# An antibody against a patch of mixed charge

How does an antibody hold a surface where grease and charge sit side by side? That was the problem posed by our target, a putative pterin-4-alpha-carbinolamine dehydratase from Halomonas. The site combined hydrophobic side chains on a helix with strands and a loop rich in aspartate and arginine. Burying the former usually pays, while burying the latter costs energy unless polar partners replace the displaced water.

The target: MADHETSPSQAAEPMTLEACMKEAEALPEWQIIDRDGIMKLTRRFTFSDFAQALAFTQRVGDLAEQANHHPKITTQWGEARVTWWSHDKGGLCHDDFTLAARTDEVAK

The starting antibody Fv: VH: QVQLVQSGAEVRKPGASVKVSCKASGDNVKKMVISWVRQAPGQGLEWMGSILIYYNYAAYAQKFQGRVTITADESTSTAYMELSSLRSEDTAIYYCARHLIGKFQFDSWGKGTLVTVSS VL: DIQMTQSPSTLSASIGDRVTITCRASEGIEKYLAWYQQKPGKAPKLLIYKASNLQSGAPSRFSGSGSGTDFTLTISSLQPDDFATYYCQQYDLNSATFGGGTKLEIK

Predicted complex (target, then binder):
């Protein structure tokens, strides 16, 4: 039985731009942005009011706690923006794309 | 130093399409992002979309989604912008502008391509 | 898309005046903002990048400040060469947004 570590925050450099572009093909509503050389993955979600935006924010927060990997969330009336990146790596890792996909599921 | 050479002026009728090219000279193709920015007479700058040339990865402003297609030919370091279903309001100068990944500003601009849409 | 609101749309000033132009982003963009100068018939020219860094070759009378959502461009002592339209612009990898512009006219 091979012993392996699956924690992305402790094992890997950030993904190359090429790898990020490949992963992004599955997430057409998410944008890759570059903040001072740090690539991040962001999406704006819209809702009918603040209460729905806040409820969505709480669900993403629960997802983040379970994953021990945390996004930036900005919430306002009718809208929430979720931004994933791996702070300890200074960029994007596979978990950021996985969690973005999970974020889309939570929005439904 | 990067130079951006754009194709010549175009005249089109309403309903047609136009394709403008932007050839970039210089290195750093893997990091090169070309944006298309238009300016109607007497109006401000309006970003239309961009392409990461090496990866042929394009993004579009919401206003132009569905009407604009941005493509690239990595081998010639050339970006293309095609705008369809032209209207008279599309008469403008179309600039290409460049930045590199990790930089946050357009450090080089083409001279612009005038596109005139008239009956 | 992030909206950039620029004010004033037109500004009249005299040579020697201190001029301030403002730009506001619809959401936080940290310091990822640039300022451009455009003269009639010419492509825009970069003046300030990353909110406050003066571009090589730009006159030292230009300065930028701000972060988050509120940004300013300042000309400390207006010169004849400064009559132009000024644009702010937020940037990321796959999108950009310009402000509506500020036309600076001489009194």
């Amino acid at each position: 039985m091979a012993d392996h570590e699956t924690s992305p925050s402790q094992a890997a450099e950030p993904m190359t731009l090429e790898a990020c572009m490949k992963e992004a093909e599955a997430l057409p509503e998410w944008q890759i942005i570059d903040r001072d050389g740090i690539m991040k993955l962001t999406r704006r979600f819209t809702f009918s009011d603040f209460a729905q935006a806040l409820a969505f924010t709480q669900r993403v927060g629960d997802l983040a706690e379970q994953a021990n990997h945390h996004p930036k969330i900005t919430t306002q009336w009718g809208e929430a923006r979720v931004t994933w990146w791996s702070h300890d790596k200074g960029g994007l890792c596979h978990d950021d794309f996985t969690l973005a996909a999970r974020t889309d599921e939570v929005a439904k | 130093q990067v130079q951006l050479v754009q194709s010549g002026a175009e005249v089109r009728k309403p309903g047609a399409s136009v394709k403008v090219s932007c050839k970039a000279s210089g290195d750093n193709v893997k990091k090169m992002v070309i944006s298309w920015v238009r300016q109607a007479p007497g109006q401000g700058l309006e970003w239309m979309g961009s392409i990461l040339i090496y990866y042929n990865y394009a993004a579009y402003a919401q206003k132009f989604q569905g009407r604009v297609t941005i493509t690239a030919d990595e081998s010639t370091s050339t970006a293309y912008m095609e705008l369809s279903s032209l209207r008279s309001e599309d008469t403008a100068i179309y600039y290409c502008a460049r930045h590199l990944i990790g930089k946050f500003q357009f450090d080089s601009w083409g001279k612009g391509t005038l596109v005139t849409v008239s009956s | 898309d992030i909206q950039m609101t620029q004010s004033p749309s037109t500004l009249s000033a005299s040579i020697g005046d201190r001029v301030t132009i403002t730009c506001r982003a619809s959401e936080g963009i940290e310091k990822y903002l640039a300022w451009y100068q455009q003269k009639p018939g010419k492509a825009p020219k970069l003046l300030i990048y990353k909110a406050s860094n003066l571009q090589s070759g730009a006159p030292s009378r230009f300065s930028g400040s701000g972060s988050g959502t509120d940004f300013t461009l300042t000309i400390s002592s207006l010169q004849p060469d400064d009559f132009a339209t000024y644009y702010c612009q937020q940037y990321d990898l796959n999108s950009a947004t310009f402000g509506g512009g500020t036309k600076l006219e001489i009194k």

Every structure and binding change here came from a computational model, and none was measured. Numbering runs sequentially along each chain, without an antibody scheme. Antibody residues are marked heavy or light, and the rest are the target's.

At the outset, CDR-H2 covered helix residues L17, E18 and M21, while CDR-H3 and the light chain met the stretch from I33 to D36. Each mutant was built on the best design so far, the working design, and compared with it.

## 1. Light D92→T

With light D92→T, predicted binding strength seemed lower than for the working design. The CDR-L3 aspartate had rested against I33, and the mutant could not be placed reliably. Threonine would seem a reasonable neighbor for isoleucine, so the contacts left this loss unexplained.

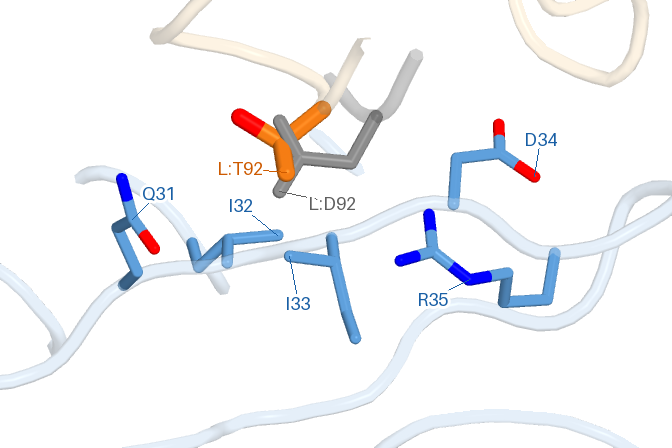
Light D92→T beside target Q31 to R35, with the old side chain gray, the new one orange and target residues blue. Dashes in these pictures mark polar contacts in a single prediction; some don't hold up in repeat predictions, and the text doesn't count them.

## 2. Heavy L52→Y and F104→V, light Y32→F and L93→P

For these mutations together, the computed binding outlook was negative. Heavy L52 had covered L17 and M21, heavy F104 had lain along D34 to D36, light Y32 had met R35, and light L93 had only grazed the target. No trustworthy arrangement emerged. A smaller CDR-H3 side chain or a proline constraining CDR-L3 might have hurt, but we could not separate the causes.

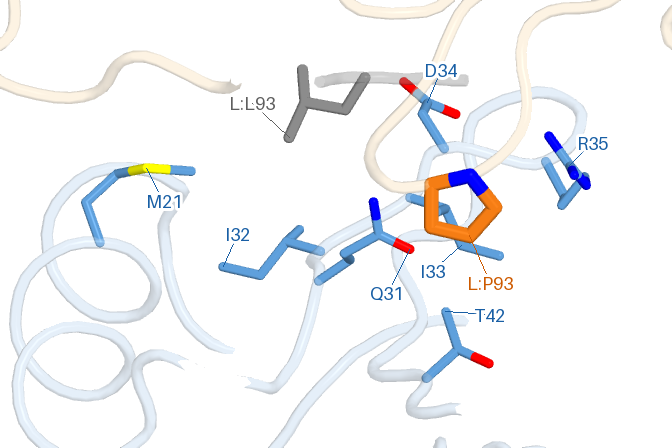
Light L93→P, laid onto the earlier pose, near target M21, Q31 to R35 and T42.

## 3. Heavy V33→I

Heavy V33→I was predicted to leave binding about unchanged, and we did not keep it. Neither side chain made lasting target contact from CDR-H1, so the extra carbon presumably had nothing to cover. Heavy F104 lost touch with R35 and D36 at little apparent cost.

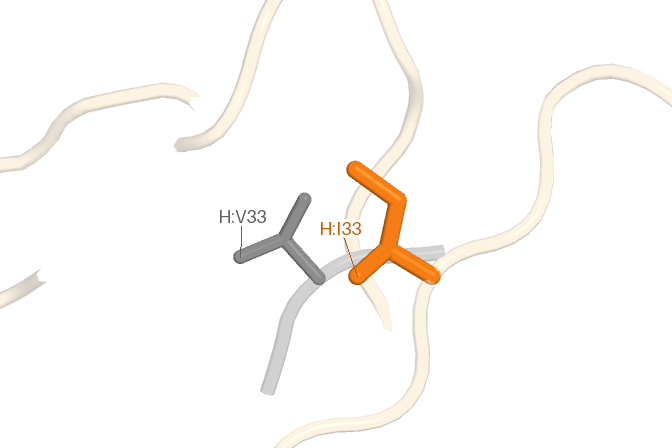
Heavy V33→I, with no target residue close enough to be drawn.

## 4. Heavy Y55→A

Modelled binding for heavy Y55→A fell below the working design's. This CDR-H2 tyrosine had spanned L17, E18 and M21, and with alanine the placement became uncertain. A methyl group probably could not replace a broad ring lying across the helix.

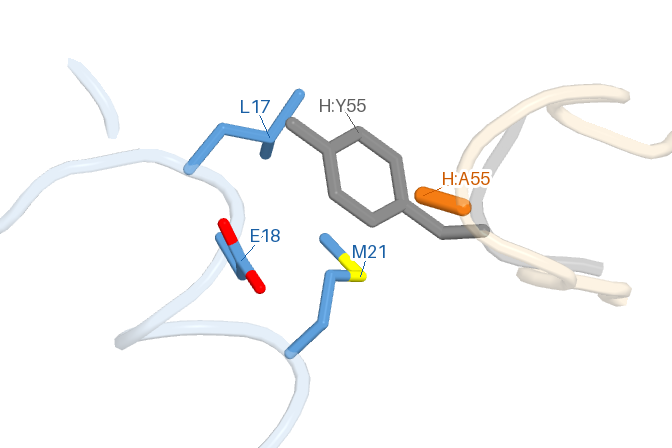
Heavy Y55→A, laid onto the earlier pose, facing target L17, E18 and M21.

## 5. Light E27→Q

The predicted outlook for light E27→Q was unfavorable. In CDR-L1, the glutamate had formed salt bridges with R44 and R81, despite sitting near the like charge of E79. The mutant found no convincing orientation. Since glutamine keeps the shape but drops the charge, attraction to the arginines likely outweighed that repulsion.

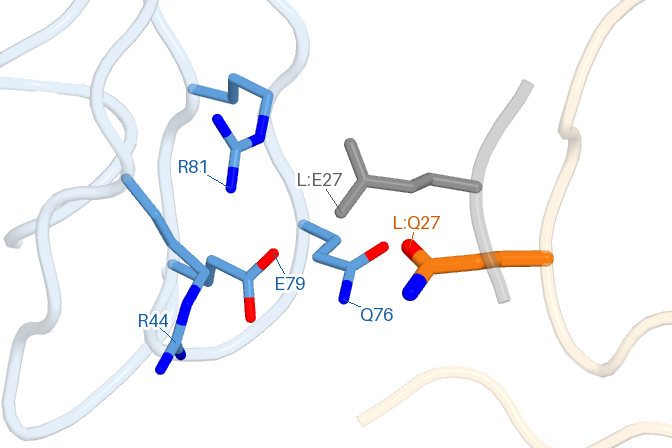
Light E27→Q among target R44, Q76, E79 and R81.

## 6. Heavy L52→M

With heavy L52→M, the model expected about the same binding, so leucine stayed. Leucine had reached L17 and M21 from CDR-H2; methionine kept only M21, and heavy F104 slipped off D36. Another flexible hydrophobic side chain apparently served about as well here.

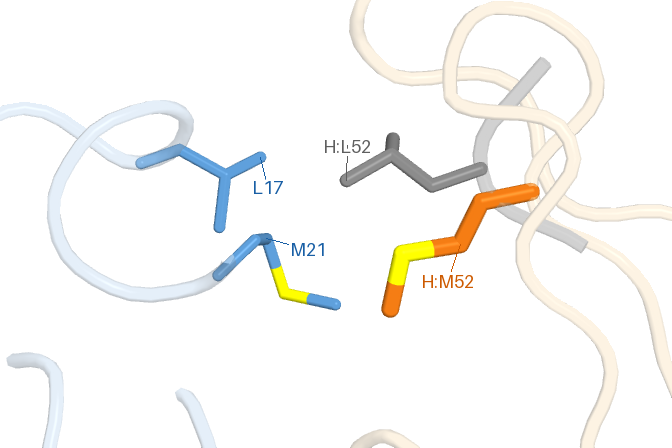
Heavy L52→M beside target L17 and M21.

## 7. Heavy H99→S and F104→N, light D92→T and L93→F

Predicted binding strength for this combination was far higher, and it became the working design.

In CDR-H3, heavy F104 had lain against the charged run from D34 to D36; asparagine instead hydrogen bonded to the side chain and backbone of D34. Heavy position 99 made no persistent contact before or after. In CDR-L3, light T92 kept the I33 contact and added a hydrogen bond to the D34 backbone. Light F93 settled along I32, I33 and D34, where leucine had made only glancing contact.

Polar groups now met polar partners while a ring covered the strand, which plausibly explained the gain, though no single mutation could take the credit. Notice that light D92→T had hurt on its own: its effect seemed to depend on its company.

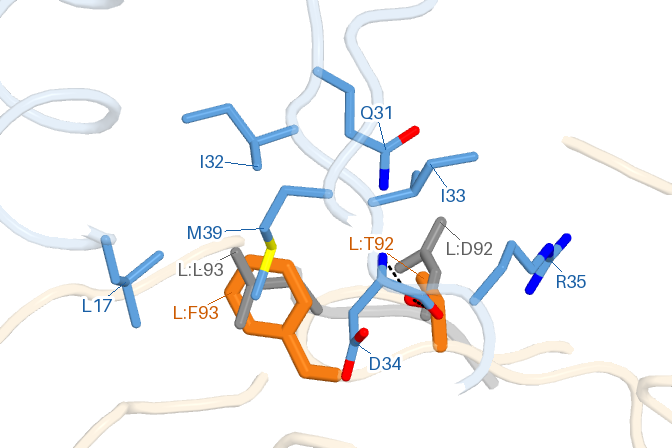
Light L93→F and D92→T near target L17, Q31 to R35 and M39.

## 8. Heavy N104→S, light Y91→T, F93→T and N94→E

Here the computed outlook was strongly negative. Heavy S104 gave up the asparagine's bonds to D34. In CDR-L3, light T91 lost the backbone hydrogen bond to R35, light T93 left I32 to D34, and light E94 merely touched Q31, whereas asparagine had hydrogen bonded to Q31 and the I32 backbone. The antibody shifted, and new contacts with D34 and Q76 apparently could not compensate.

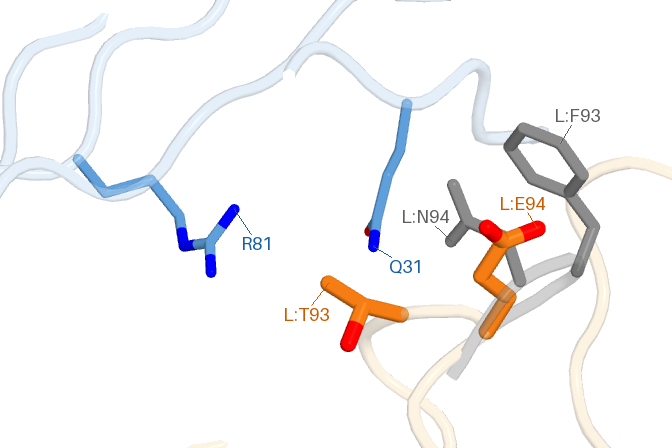
Light F93→T and N94→E near target Q31 and R81, with the old binder laid onto the new pose.

## 9. Light T92→Y

Light T92→Y was predicted to make a far poorer binder. Threonine had fitted against I33 and bonded to the D34 backbone; tyrosine engaged R35 instead. The pose moved, breaking the bonds from heavy G102 to D34 and from heavy N104 to its backbone. The ring was probably too bulky for the original fit.

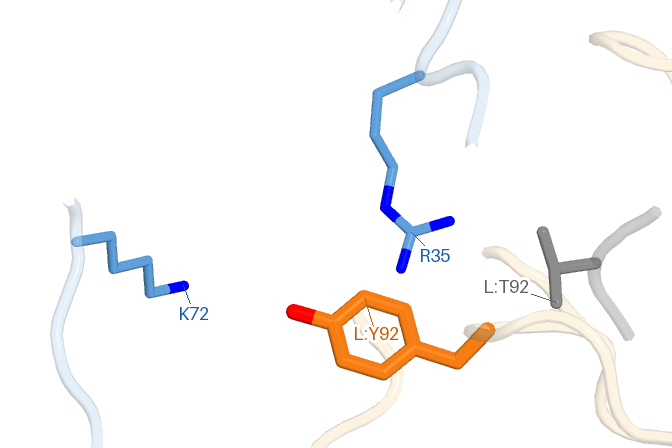
Light T92→Y near target R35 and K72, with the old binder laid onto the new pose.

## 10. Light E30→L

For light E30→L, modelled binding strength was far lower. This CDR-L1 glutamate had formed a salt bridge with R35, and the model could not settle on a position for the mutant. Leucine offers arginine no countercharge, a likely reason for the loss.

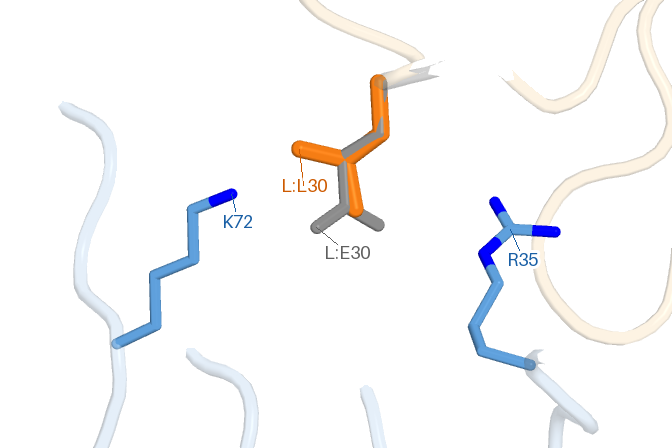
Light E30→L, laid onto the earlier pose, near target R35 and K72.

## 11. Heavy N104→T, light Y91→F, T92→V and N94→K

The predicted outlook for this mutant was much worse. The original residues had all made hydrogen bonds along Q31 to R35, and no dependable complex emerged without them. Valine lacks threonine's hydroxyl, and lysine brought positive charge toward an arginine-rich surface. Either might have contributed, but neither was tested alone.

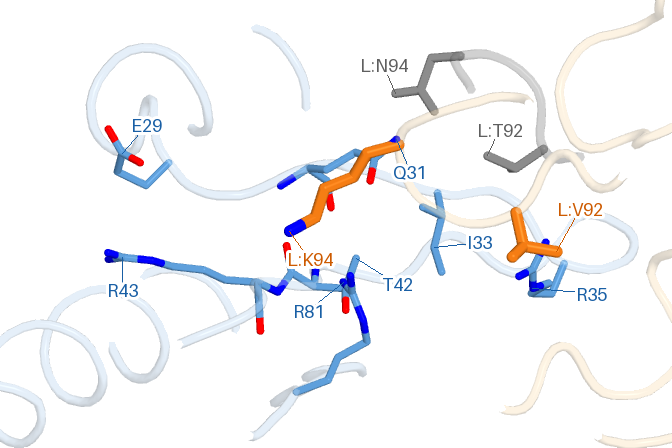
Light N94→K and T92→V, laid onto the earlier pose, near target residues including Q31, I33, R35 and R81.

## 12. Heavy Y57→H and I101→A, light F93→W and S95→Y

These mutations were expected to weaken binding greatly. Heavy Y57 had touched M21 and light F93 had covered I32 to D34, while heavy I101 and light S95 had only brushed the target. The mutant's placement was unresolved. It may have lost hydrophobic cover on the heavy side, crowded CDR-L3, or both.

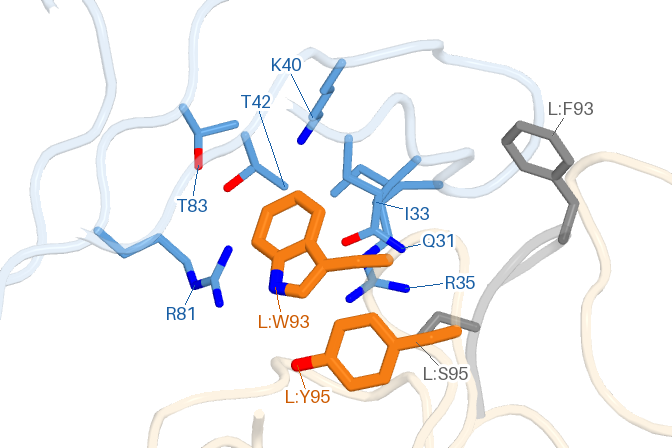
Light F93→W and S95→Y, laid onto the earlier pose, near target residues including Q31, I33, R35 and K40.

## 13. Heavy G102→I

Computed binding for heavy G102→I dropped far below the working design's. The CDR-H3 glycine had hydrogen bonded to D34 through its backbone; isoleucine hardly reached it. The antibody moved, separating heavy N104 from D34 and light E27 from R81. Glycine's small size or flexibility probably allowed the close approach.

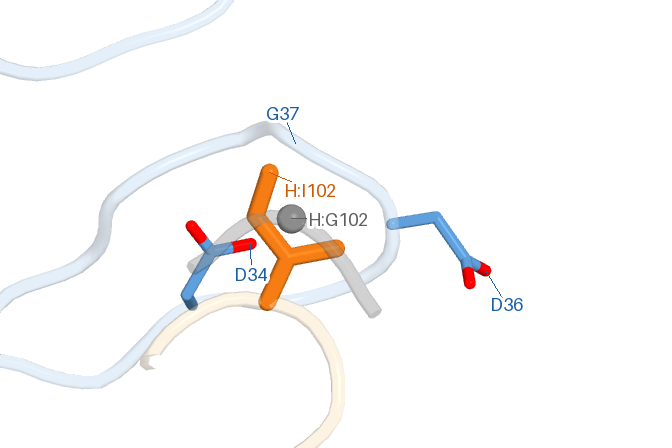
Heavy G102→I beside target D34, D36 and G37.

## 14. Light Y91→K

Light Y91→K had a sharply negative predicted outlook. The CDR-L3 backbone bond to R35 disappeared, as did hydrogen bonds from heavy N104 and light T92 to D34. Light F93 traded D34 for L17 and M39. Since tyrosine had bonded through its backbone, its ring may have served to support the loop.

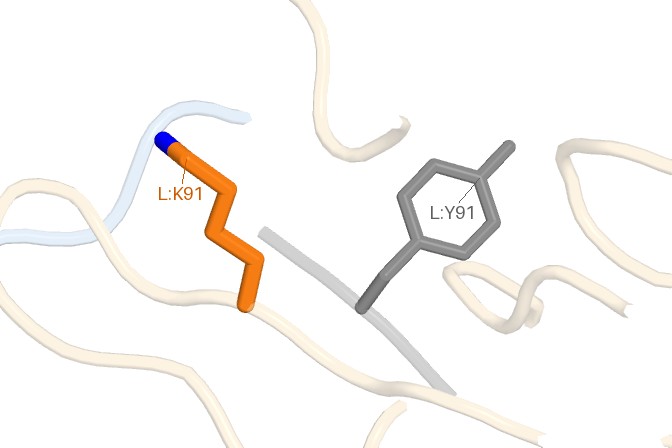
Light Y91→K, with no target residue close enough to be drawn.

## 15. Light F93→G

The model predicted a much weaker binder with light F93→G. Phenylalanine had lain along I32, I33 and D34, and the glycine mutant had no well-defined place on the target. Removing the side chain presumably sacrificed buried surface and loosened CDR-L3.

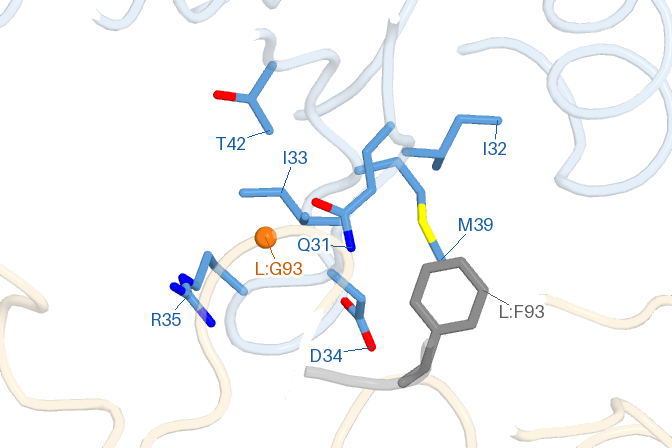
Light F93→G, laid onto the earlier pose, near target Q31 to R35, M39 and T42.

## 16. Light E30→T

Predicted binding strength was far lower with light E30→T. Threonine held no stable contact where glutamate had paired with R35. The pose shifted, bringing heavy Y57 onto I32 but breaking the bridge from light E27 to R81. Polar threonine and greasy leucine had both failed here, pointing to a need for glutamate's charge and perhaps its reach.

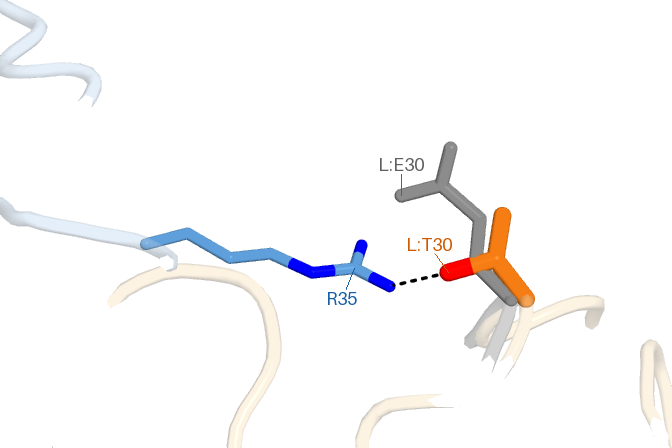
Light E30→T near target R35, with the old binder laid onto the new pose.

## 17. Heavy N104→S

For heavy N104→S alone, the computed outlook was negative. Serine scarcely met D34, and the light chain lost its salt bridges to R35 and R81. The shorter side chain probably could not reproduce the hydrogen bonds of asparagine's amide, which may have steadied the wider interface.

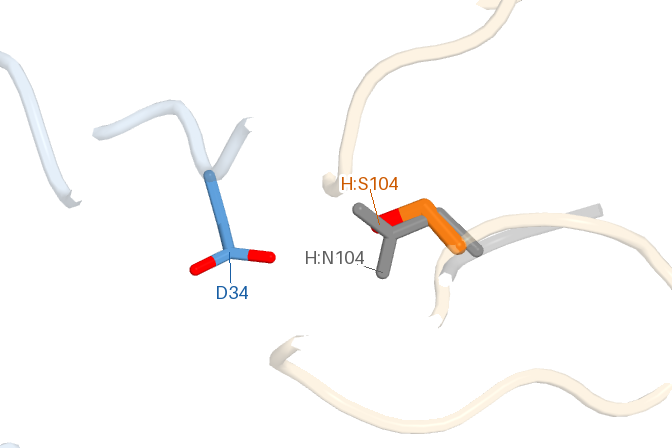
Heavy N104→S beside target D34.

## 18. Heavy I101→L

Heavy I101→L was predicted to make a better binder, and we carried it forward. From CDR-H3, isoleucine had only skimmed L17, D34 and M39; leucine sat firmly against D34 and M39, although heavy L52 lost L17. Moving the branch point outward apparently improved the fit without adding bulk.

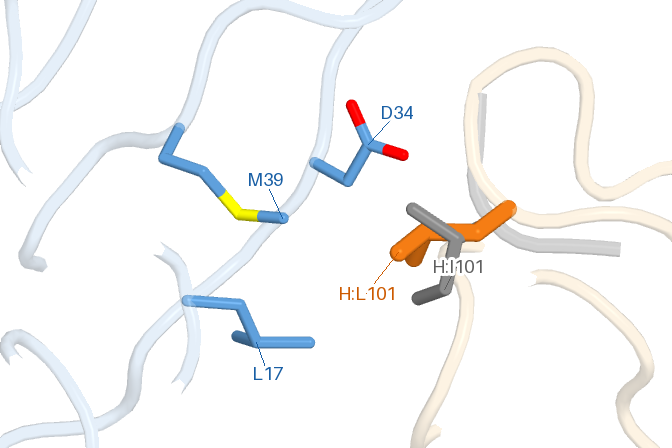
Heavy I101→L near target L17, D34 and M39.

## What this target wanted

The best design carried heavy H99→S, I101→L and F104→N with light D92→T and L93→F. It was predicted to bind far better than the starting antibody, with moderate confidence in the modelled interface.

Its sequence: VH: QVQLVQSGAEVRKPGASVKVSCKASGDNVKKMVISWVRQAPGQGLEWMGSILIYYNYAAYAQKFQGRVTITADESTSTAYMELSSLRSEDTAIYYCARSLLGKNQFDSWGKGTLVTVSS VL: DIQMTQSPSTLSASIGDRVTITCRASEGIEKYLAWYQQKPGKAPKLLIYKASNLQSGAPSRFSGSGSGTDFTLTISSLQPDDFATYYCQQYTFNSATFGGGTKLEIK

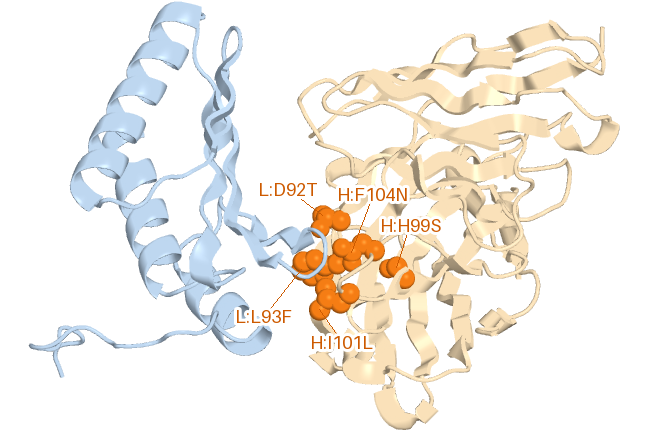
The final complex, with the target pale blue, the binder pale orange and side chains that differ from the start as orange spheres.

Above all, the predictions favored a close fit along Q31 to R35. Around D34, that meant glycine at heavy 102, an amide at heavy 104 and a small hydroxyl side chain at light 92, the last helpful only in combination. Light Y91 and N94 extended the hydrogen bonding to R35, Q31 and I32, although light N94 was never changed alone.

They favored hydrophobic cover beside those bonds: phenylalanine at light 93 over the strand, leucine at heavy 101 against M39, and tyrosine at heavy 55 across the helix. They also favored glutamates at light 27 and 30, which in the final model paired with R81 and with K72, the latter replacing R35.

The changes to avoid, by these predictions, were neutralizing those glutamates, adding bulk at heavy 102 or light 92, shortening heavy N104, and removing the rings at heavy 55, light 91 or light 93.